A tryptophan on a helix is the landmark of this site on a response regulator from Propionibacteriaceae. Around it lie other hydrophobic side chains, a glycine-containing loop and a helix ending in glutamates.

Target sequence: MMSEAPVKVLVFSDDRTVREAVRLALGRRLASDLPEIEVFEVATQGALLRTLDKDQSYSLLILDGNAQPSGGFGLAHQVKEEYTDCAPVMLLVTRVDDAWLASWTRAEAVAPFPIDPLTLPRQAANLIRTRLAQAV

The starting design is a 67-residue minibinder: QRKRYYIFSEEDFKVIRKAAKRFYESGDPHDAEQFKRLYYFFKQQLLRNYGMNEEEVAEFLRRVLRQ

This is the structural model for those sequences.
Amino acid sequence: MMSEAPVKVLVFSDDRTVREAVRLALGRRLASDLPEIEVFEVATQGALLRTLDKDQSYSLLILDGNAQPSGGFGLAHQVKEEYTDCAPVMLLVTRVDDAWLASWTRAEAVAPFPIDPLTLPRQAANLIRTRLAQAV
Amino acid sequence: QRKRYYIFSEEDFKVIRKAAKRFYESGDPHDAEQFKRLYYFFKQQLLRNYGMNEEEVAEFLRRVLRQ
């Protein structure tokens, strides 16, 4: 039994401090039953779309709902519409009361700001487990 | 890769109308920012996927939002 390949997580925000907070909250391993994770970051919508056009092996997309200029809500809706078998999406939101908008996006989860280092990795692990089970 | 480019539905237009209504009625900066982000998103899709120019986008969205 050799080490498993890392599970890939893609994080989108134009704000470097948001990406750093997410990276720190996730750490290297979300749970003992999951492989280690590798976190990739993109700062623009264009970079996200170009990345997904070239690589559909991500197991989780984390999108900043407050990102400029168009935000993560529209982008979540777009990737769910444009990509076959799109990876699960977690939206970072300012308020849970934006649930009507998150529902429209088809994101699988929302996580409120500020980034919670206890709940974020738990939510991420659950989404990744579901994704990995589907790939079998 | 990408299975298709995104095409707006009537449900999508209802969403941006709702965002605009919340912005105008609440006065909350959060609702204003959400509307601005959605407007920008819709504008970029209209330019990219519908072949509209800037003037056509502005007129189209003005009509959508009057509803």
């Amino acid at each position: 039994m050799m080490s498993e390949a890392p599970v890939k997580v893609l994080v989108f925000s134009d704000d470097r401090t948001v990406r750093e907070a997410v990276r720190l909250a996730l750490g290297r391993r979300l749970a003992s039953d999951l492989p280690e994770i590798e976190v990739f970051e993109v700062a623009t919508q264009g970079a996200l779309l170009r990345t997904l056009d070239k690589d559909q092996s991500y197991s989780l997309l984390i999108l900043d709902g407050n990102a400029q200029p168009s935000g993560g809500f529209g982008l979540a809706h777009q990737v769910k519409e444009e990509y076959t078998d799109c990876a699960p999406v977690m939206l970072l939101v300012t308020r849970v009361d934006d649930a009507w908008l998150a529902s429209w996006t088809r994101a699988e989860a929302v996580a409120p700001f500020p980034i919670d280092p206890l709940t974020l990795p738990r939510q991420a692990a659950n989404l990744i487990r579901t994704r990995l089970a589907q790939a079998v | 890769q990408r299975k298709r480019y995104y095409i707006f539905s009537e449900e999508d237009f209802k969403v941006i109308r709702k965002a605009a209504k919340r912005f105008y009625e609440s006065g909350d900066p959060h609702d204003a920012e959400q509307f601005k982000r959605l407007y920008y998103f819709f504008k970029q899709q209209l330019l990219r996927n519908y072949g509209m120019n800037e003037e056509e986008v502005a007129e189209f969205l003005r009509r959508v939002l009057r509803q």

All structures and effects on binding here are computed predictions, not laboratory measurements.

That tryptophan is the target's W104, and the binder's first helix rests against it and W100. The second helix runs across target F73, G74, L101 and the N66 to G71 loop, while the binder's opening loop meets target E82 and Y83. Each mutant makes one or more swaps in the binder, starting from the best design so far.

## Mutant 1

Would ordering F42->R give you a better binder?

Result: No, it is predicted to be far worse. The binder's F42, in the second helix, has no steady target contact, yet arginine leaves no reliable binding arrangement. The charge may disturb the binder's own packing.

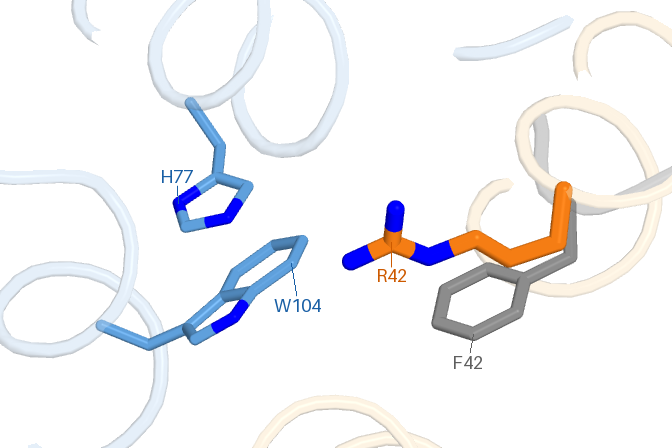
F42->R overlaid on the earlier pose near target H77 and W104, with the old side chain gray, the new one orange and target residues blue. The close-ups each come from a single predicted structure, whose polar contacts are dashed; the discussion ignores those that don't recur across predictions.

## Mutant 2

What does Q1->N do to affinity?

Result: It raises predicted affinity. At the tip of the opening loop, glutamine has no lasting partner. The shorter asparagine hydrogen-bonds to the backbone of target D53 and rests against D53 and Q56, probably tethering the chain's end. The swap is carried forward.

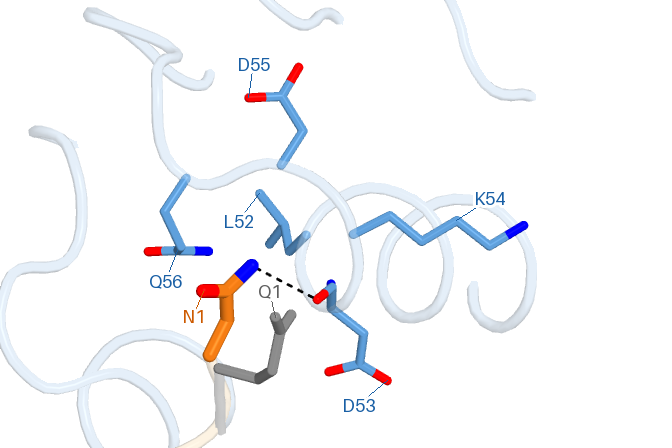
Q1->N beside target residues L52 to Q56.

## Mutant 3

Is K3->V likely to harm binding?

Result: Yes, severe harm is predicted. In the opening loop, K3 makes a backbone-to-backbone hydrogen bond with target E82 and leans on T84. Valine keeps neither contact, the binder shifts, and its R4 also loses a backbone bond to target E82. In this design, the loop's placement seems sensitive to the side chain here.

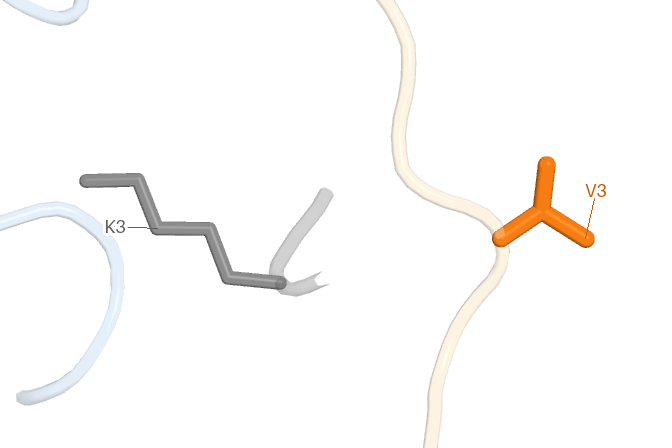
K3->V with the old binder overlaid on the new pose and no target residue near enough to draw.

## Mutant 4

Is Y6->F beneficial, detrimental or neutral?

Result: Strongly detrimental to predicted binding. The opening loop's Y6 hydrogen-bonds to target H77, lies against H77, E81 and E82, and bonds to E82 through its backbone. Phenylalanine, lacking the hydroxyl, holds no steady contact. The binder moves, separating its Q34 from target F73 and breaking R4's backbone bond to target E82. The hydroxyl may help anchor this particular interface.

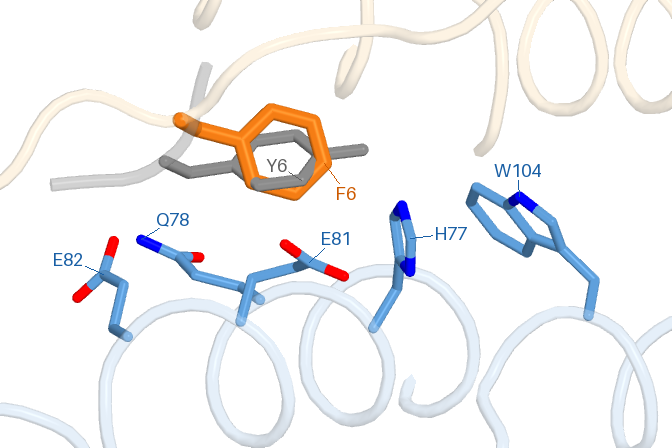
Y6->F among target H77, Q78, E81, E82 and W104.

## Mutant 5

How do R2->S, E11->I, R37->K and R48->K affect complex formation?

Result: It is predicted to be strongly disfavoured, with no dependable placement of the binder. Beforehand, binder R2 forms salt bridges with target D53 and E82, E11 touches target W104, R37 lines the target's N66 loop, and R48 has no steady partner. Losing the salt bridges could matter, but no swap is isolated.

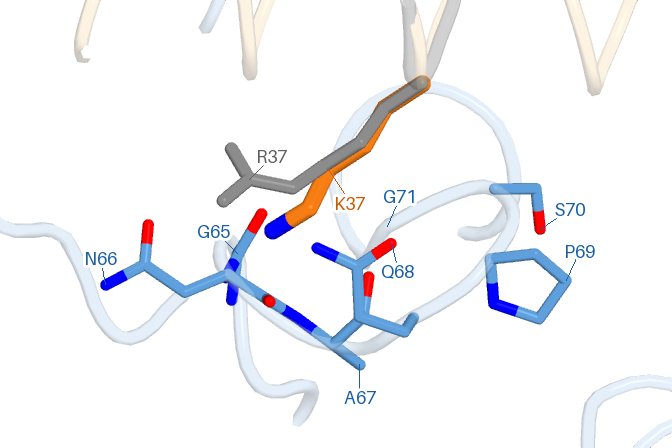
R37->K overlaid on the earlier pose beside target G65 to G71.

## Mutant 6

If we make N1->R, Y6->T, E11->I and H30->N, do we lose affinity?

Result: Yes, predicted affinity falls sharply, and no convincing complex emerges. The old residues reach target D53, H77, W104 and D98 respectively, all but E11 through hydrogen bonds. The swaps span the whole interface, so the blame cannot be apportioned.

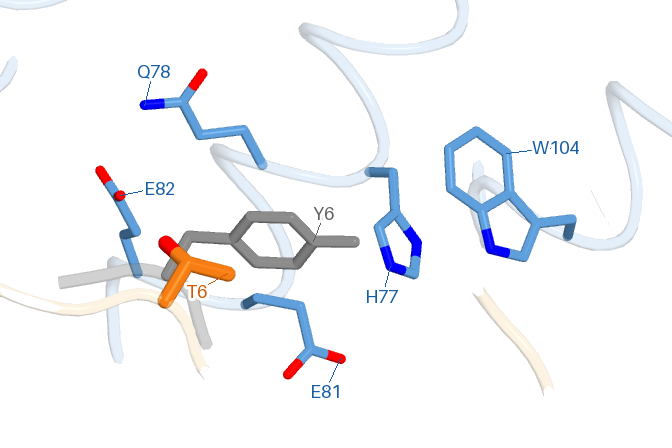
Y6->T overlaid on the earlier pose near target H77, E81 and E82.

## Mutant 7

Would L38->F give you a better binder than you have now?

Result: No, the prediction is a worse one. From the second helix, L38 nestles against target L101 and W104. Phenylalanine keeps both and also reaches F73, but binder R22 loses its salt bridge to target D97. The bulkier ring may fit at its neighbours' expense.

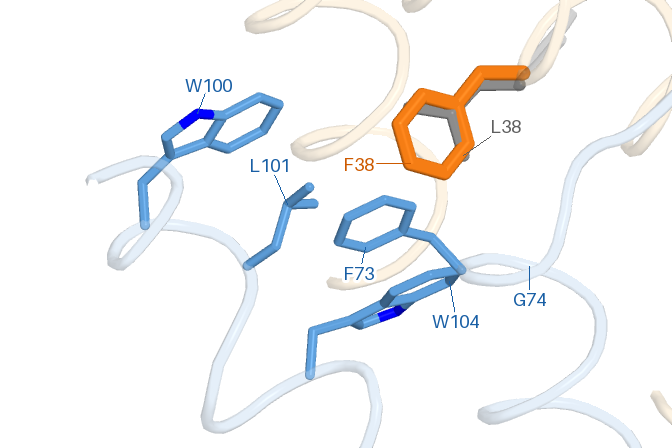
L38->F facing target F73, L101 and W104.

## Mutant 8

What do R2->H, R22->P, D28->G and R37->E do to affinity?

Result: They greatly lower predicted affinity, leaving the binder's position uncertain. The swaps remove side chains that form salt bridges: R2 with target D53 and E82, R22 with target D97, and D28 with target R95. They also reverse the charge facing the target's N66 loop, and proline may distort the first helix. Any of these could contribute.

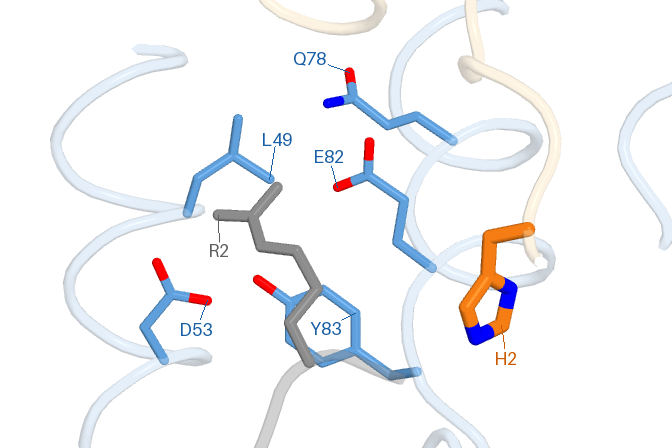
R2->H overlaid on the earlier pose near target D53, E82 and Y83.

## Mutant 9

Is D12->E likely to be harmful?

Result: Yes, it is predicted to be very harmful to binding. On the first helix, D12 hydrogen-bonds to target H77 and W104. Glutamate has the same charge and just an extra methylene, yet yields no trustworthy complex. Bridging those rings apparently takes a precise reach.

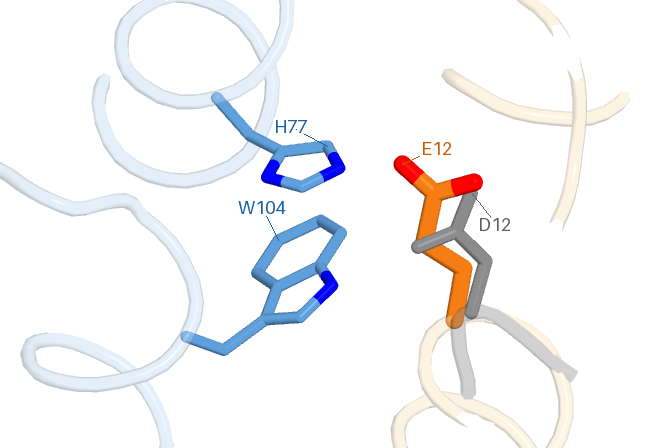
D12->E overlaid on the earlier pose beside target H77 and W104.

## Mutant 10

Which label fits Y5->R, Y6->F, Q34->L and R37->F together: beneficial, detrimental or neutral?

Result: Beneficial to predicted binding, and all four swaps are carried forward. On the second helix, L34 gives up glutamine's hydrogen bond to target D98 but keeps F73 and adds L101, a natural setting for a hydrophobic side chain. F37 retains arginine's contacts with target N66, S70 and G71 and extends over Q68 and P69.

In the opening loop, position 5 only grazes target E82 before and after. F6 loses tyrosine's hydrogen bonds but sits against target H77, Q78, E81 and E82. Since Y6->F alone fares badly, its companions seem to compensate, though none can be credited individually.

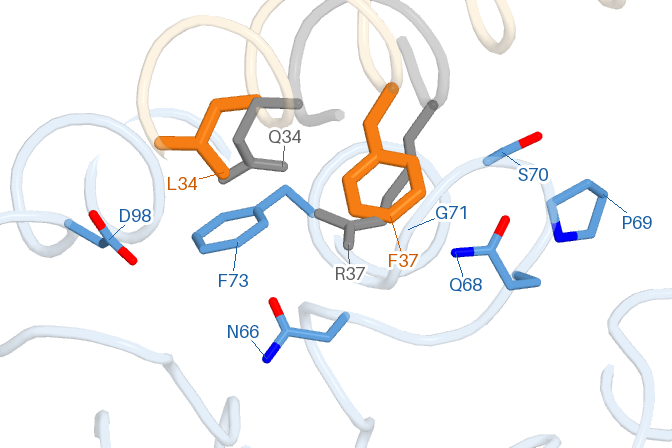
R37->F and Q34->L with target N66, Q68 to G71, F73 and D98.

## Mutant 11

What happens to complex formation with R4->K, E11->D, D12->F and E33->K?

Result: It is predicted to be disfavoured. Binder K4 lacks arginine's hydrogen bonds to the backbone of target E81 and E82, and F12 touches target W104 without aspartate's bonds to it and H77. Position 11 still only brushes target W104, while K33 gains a hydrogen bond to target N66. The lost bonds plausibly outweigh that gain.

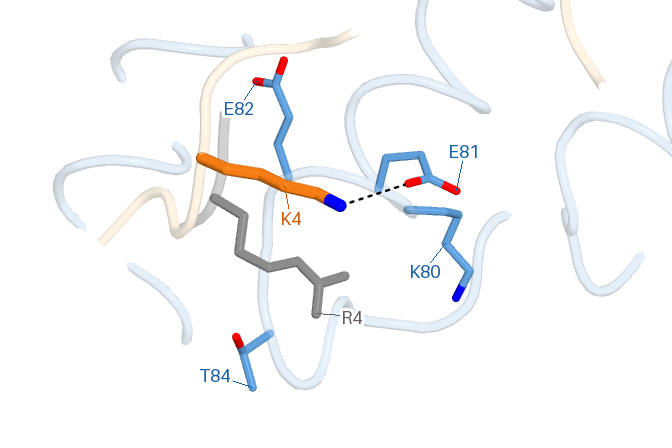
R4->K near target K80, E81, E82 and T84.

## Mutant 12

Do we lose affinity with R22->Y?

Result: Yes, modelled affinity falls. On the first helix, R22 lies against target W100 and forms a salt bridge with D97, despite the nearby positive charge of target R95. Tyrosine keeps only the W100 contact, suggesting that the salt bridge is worth more than relief from that repulsion.

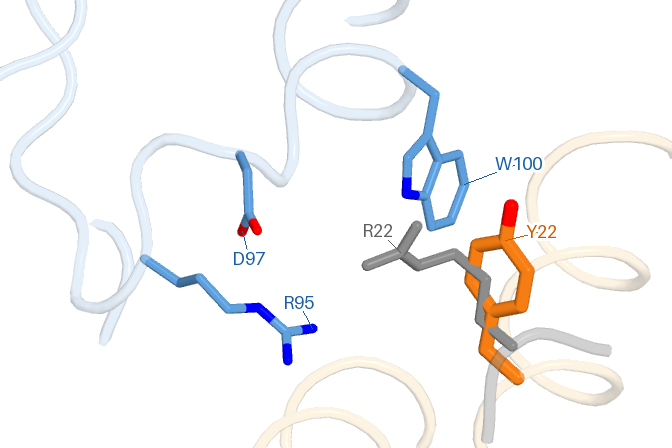
R22->Y beside target R95, D97 and W100.

## Mutant 13

Would ordering K3->V in the current design give you a better binder?

Result: No, it is predicted to be about equivalent, and K3 stays. Valine loses lysine's salt bridge to target D53 but makes a backbone bond with E82 and touches Y83 and T84. Meanwhile, binder N1 bonds to the backbone of target L52 and D53, perhaps compensating. Compare mutant 3: a swap's effect depends on the surrounding design.

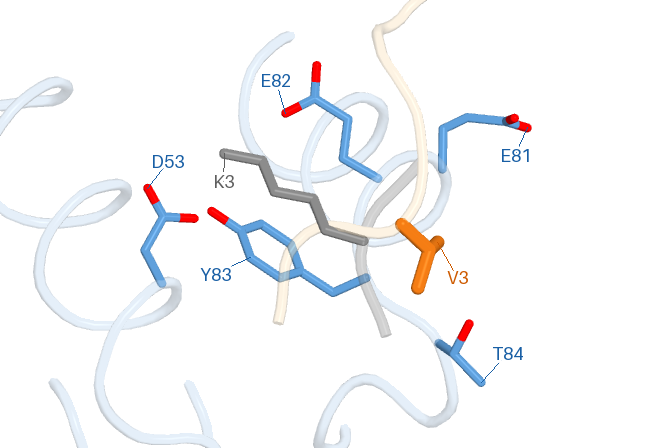
K3->V near target D53 and E81 to T84.

## Mutant 14

What do R2->S, V15->L, K18->R and R22->K do to affinity?

Result: They lower computed affinity. Binder S2 keeps the backbone bonds to target T84 and adds a side-chain bond. On the first helix, L15 spreads from target W104 to W100 and L101, and R18 stays on target W100. However, K22 loses the salt bridge to target D97, and binder H30 stops packing against target D98. The lost bridge echoes mutant 12, though it is not isolated here.

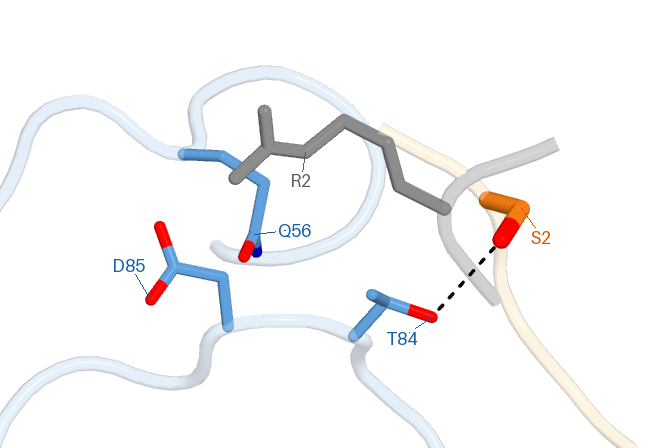
R2->S beside target Q56, T84 and D85.

## Mutant 15

Are R2->V, D31->N, L34->M and F41->M likely to harm binding?

Result: Yes, harm is predicted. Binder V2 retains a backbone bond to target T84, but the second helix gives up contacts. Neutral N31 loses the salt bridge to target R95, M34 loses target L101, and M41 loses target Q78. Flexible methionines may fill these spots less well, or the missing charge may matter more.

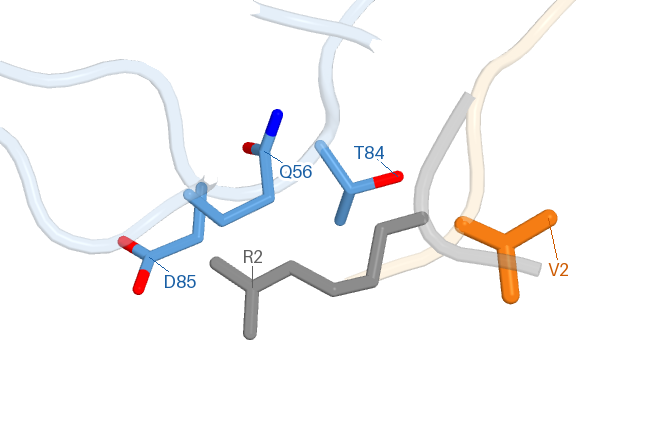
R2->V beside target Q56, T84 and D85.

## Mutant 16

Is the combination A19->F, D28->W, F41->L and Q45->S beneficial, detrimental or neutral?

Result: Highly detrimental in the prediction, which finds no credible complex. Beforehand, binder A19 skims target W100, D28 pairs with target R95, F41 covers target G74 and Q78, and binder Q45 hydrogen-bonds to that same Q78. Added bulk at the first two positions and shorter reach at the others are both possible causes.

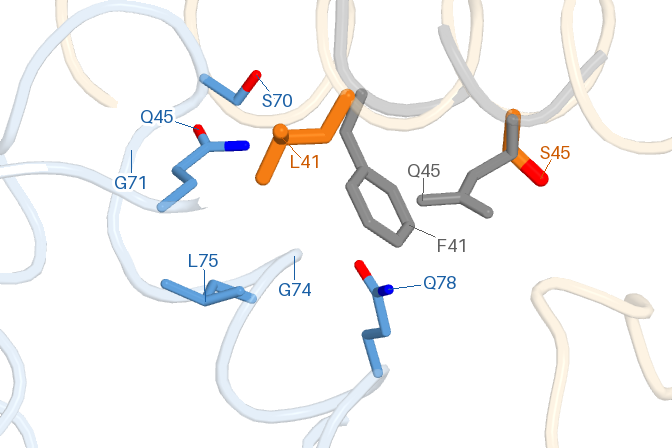
Binder F41->L and Q45->S overlaid on the earlier pose near target G74, L75 and Q78.

## Mutant 17

How does complex formation respond to D12->N, D28->T, D31->E and F37->N?

Result: It is predicted to be heavily disfavoured. Binder N12 bonds to target W104 but no longer to H77. Neither T28 nor E31 holds target R95, although glutamate keeps the negative charge. Small, polar N37 covers only S70 and G71 of the target loop. These losses probably add up.

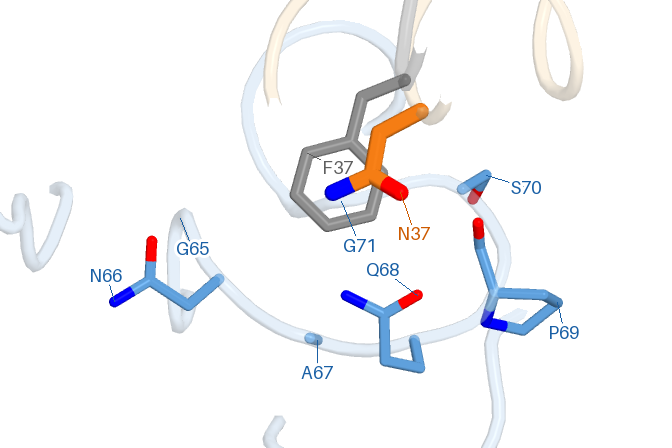
F37->N against target G65 to G71.

## Mutant 18

If we make Y40->F, do we lose affinity?

Result: No, predicted affinity is roughly kept, though the swap is not adopted. On the second helix, Y40 rests on target P69 and S70, which phenylalanine touches more lightly. The hydroxyl makes no hydrogen bond to the target, which may explain why it is dispensable.

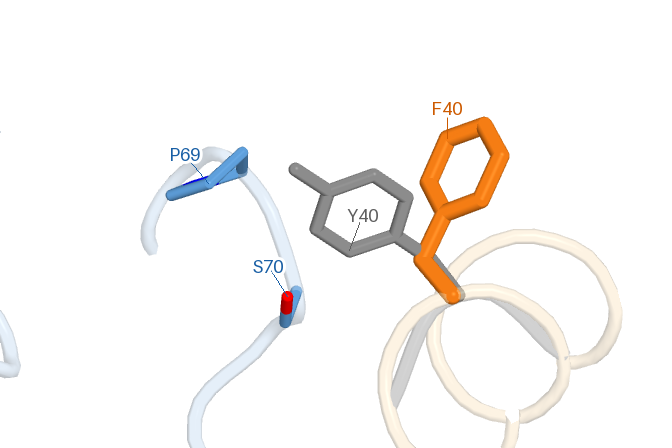
Y40->F beside target P69 and S70.

## Mutant 19

Would K3->F, D12->L, V15->I and L34->M give you a better binder?

Result: No, a far worse one is predicted, with no well-defined position on the target. The swaps remove K3's charge beside target D53 and D12's ability to bond to target H77 and W104. They also reshape the side chains facing target W104, F73 and L101. Position 12 is a reasonable suspect given mutant 9, but the other swaps may share the blame.

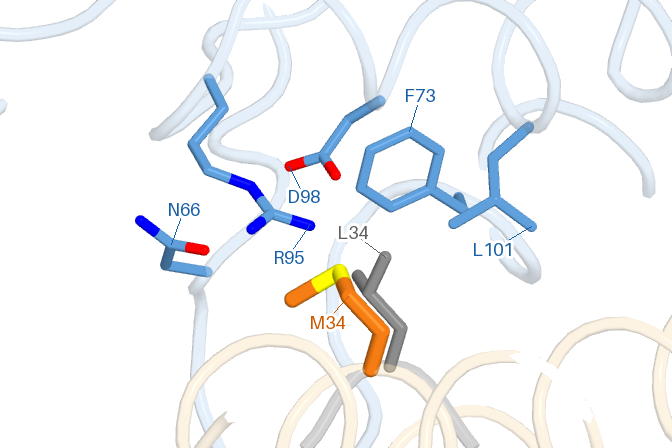
L34->M near target F73, D98 and L101.

## What the target wants

The best design overall is mutant 10, which carries Q1->N, Y5->R, Y6->F, Q34->L and R37->F. It is predicted to bind far better than the start, with a confidently modelled interface.

Final sequence: NRKRRFIFSEEDFKVIRKAAKRFYESGDPHDAELFKFLYYFFKQQLLRNYGMNEEEVAEFLRRVLRQ

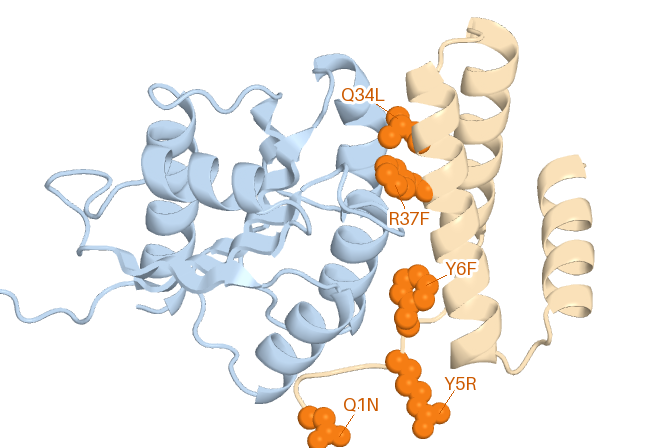
The final complex, with the target pale blue, the binder pale orange and side chains that differ from the start as orange spheres.

The predictions favour a hydrophobic face on the binder's second helix: leucine at 34 for target F73 and L101, phenylalanine at 37 for the target's N66 loop, leucine at 38 for target L101 and W104, and phenylalanine at 41 for target G74 and Q78. Support for 34, 37 and 41 comes only from combined swaps. Either tyrosine or phenylalanine serves at 40.

Around that face, they favour well-placed polar groups: aspartate at 12 bridging target H77 and W104, arginine at 22 reaching target D97 and W100, and probably aspartates at 28 and 31 for target R95. Binder V15 and K18 cover the target's tryptophans, while the opening loop holds target E81 to T84 through backbone bonds and an aromatic ring at 6.

The predictions argue against lengthening or replacing the binder's D12, enlarging L38 to phenylalanine, giving up R22's salt bridge or putting arginine at 42. Swaps at 3 and 6 depend on the rest of the design, so judge them afresh whenever it changes.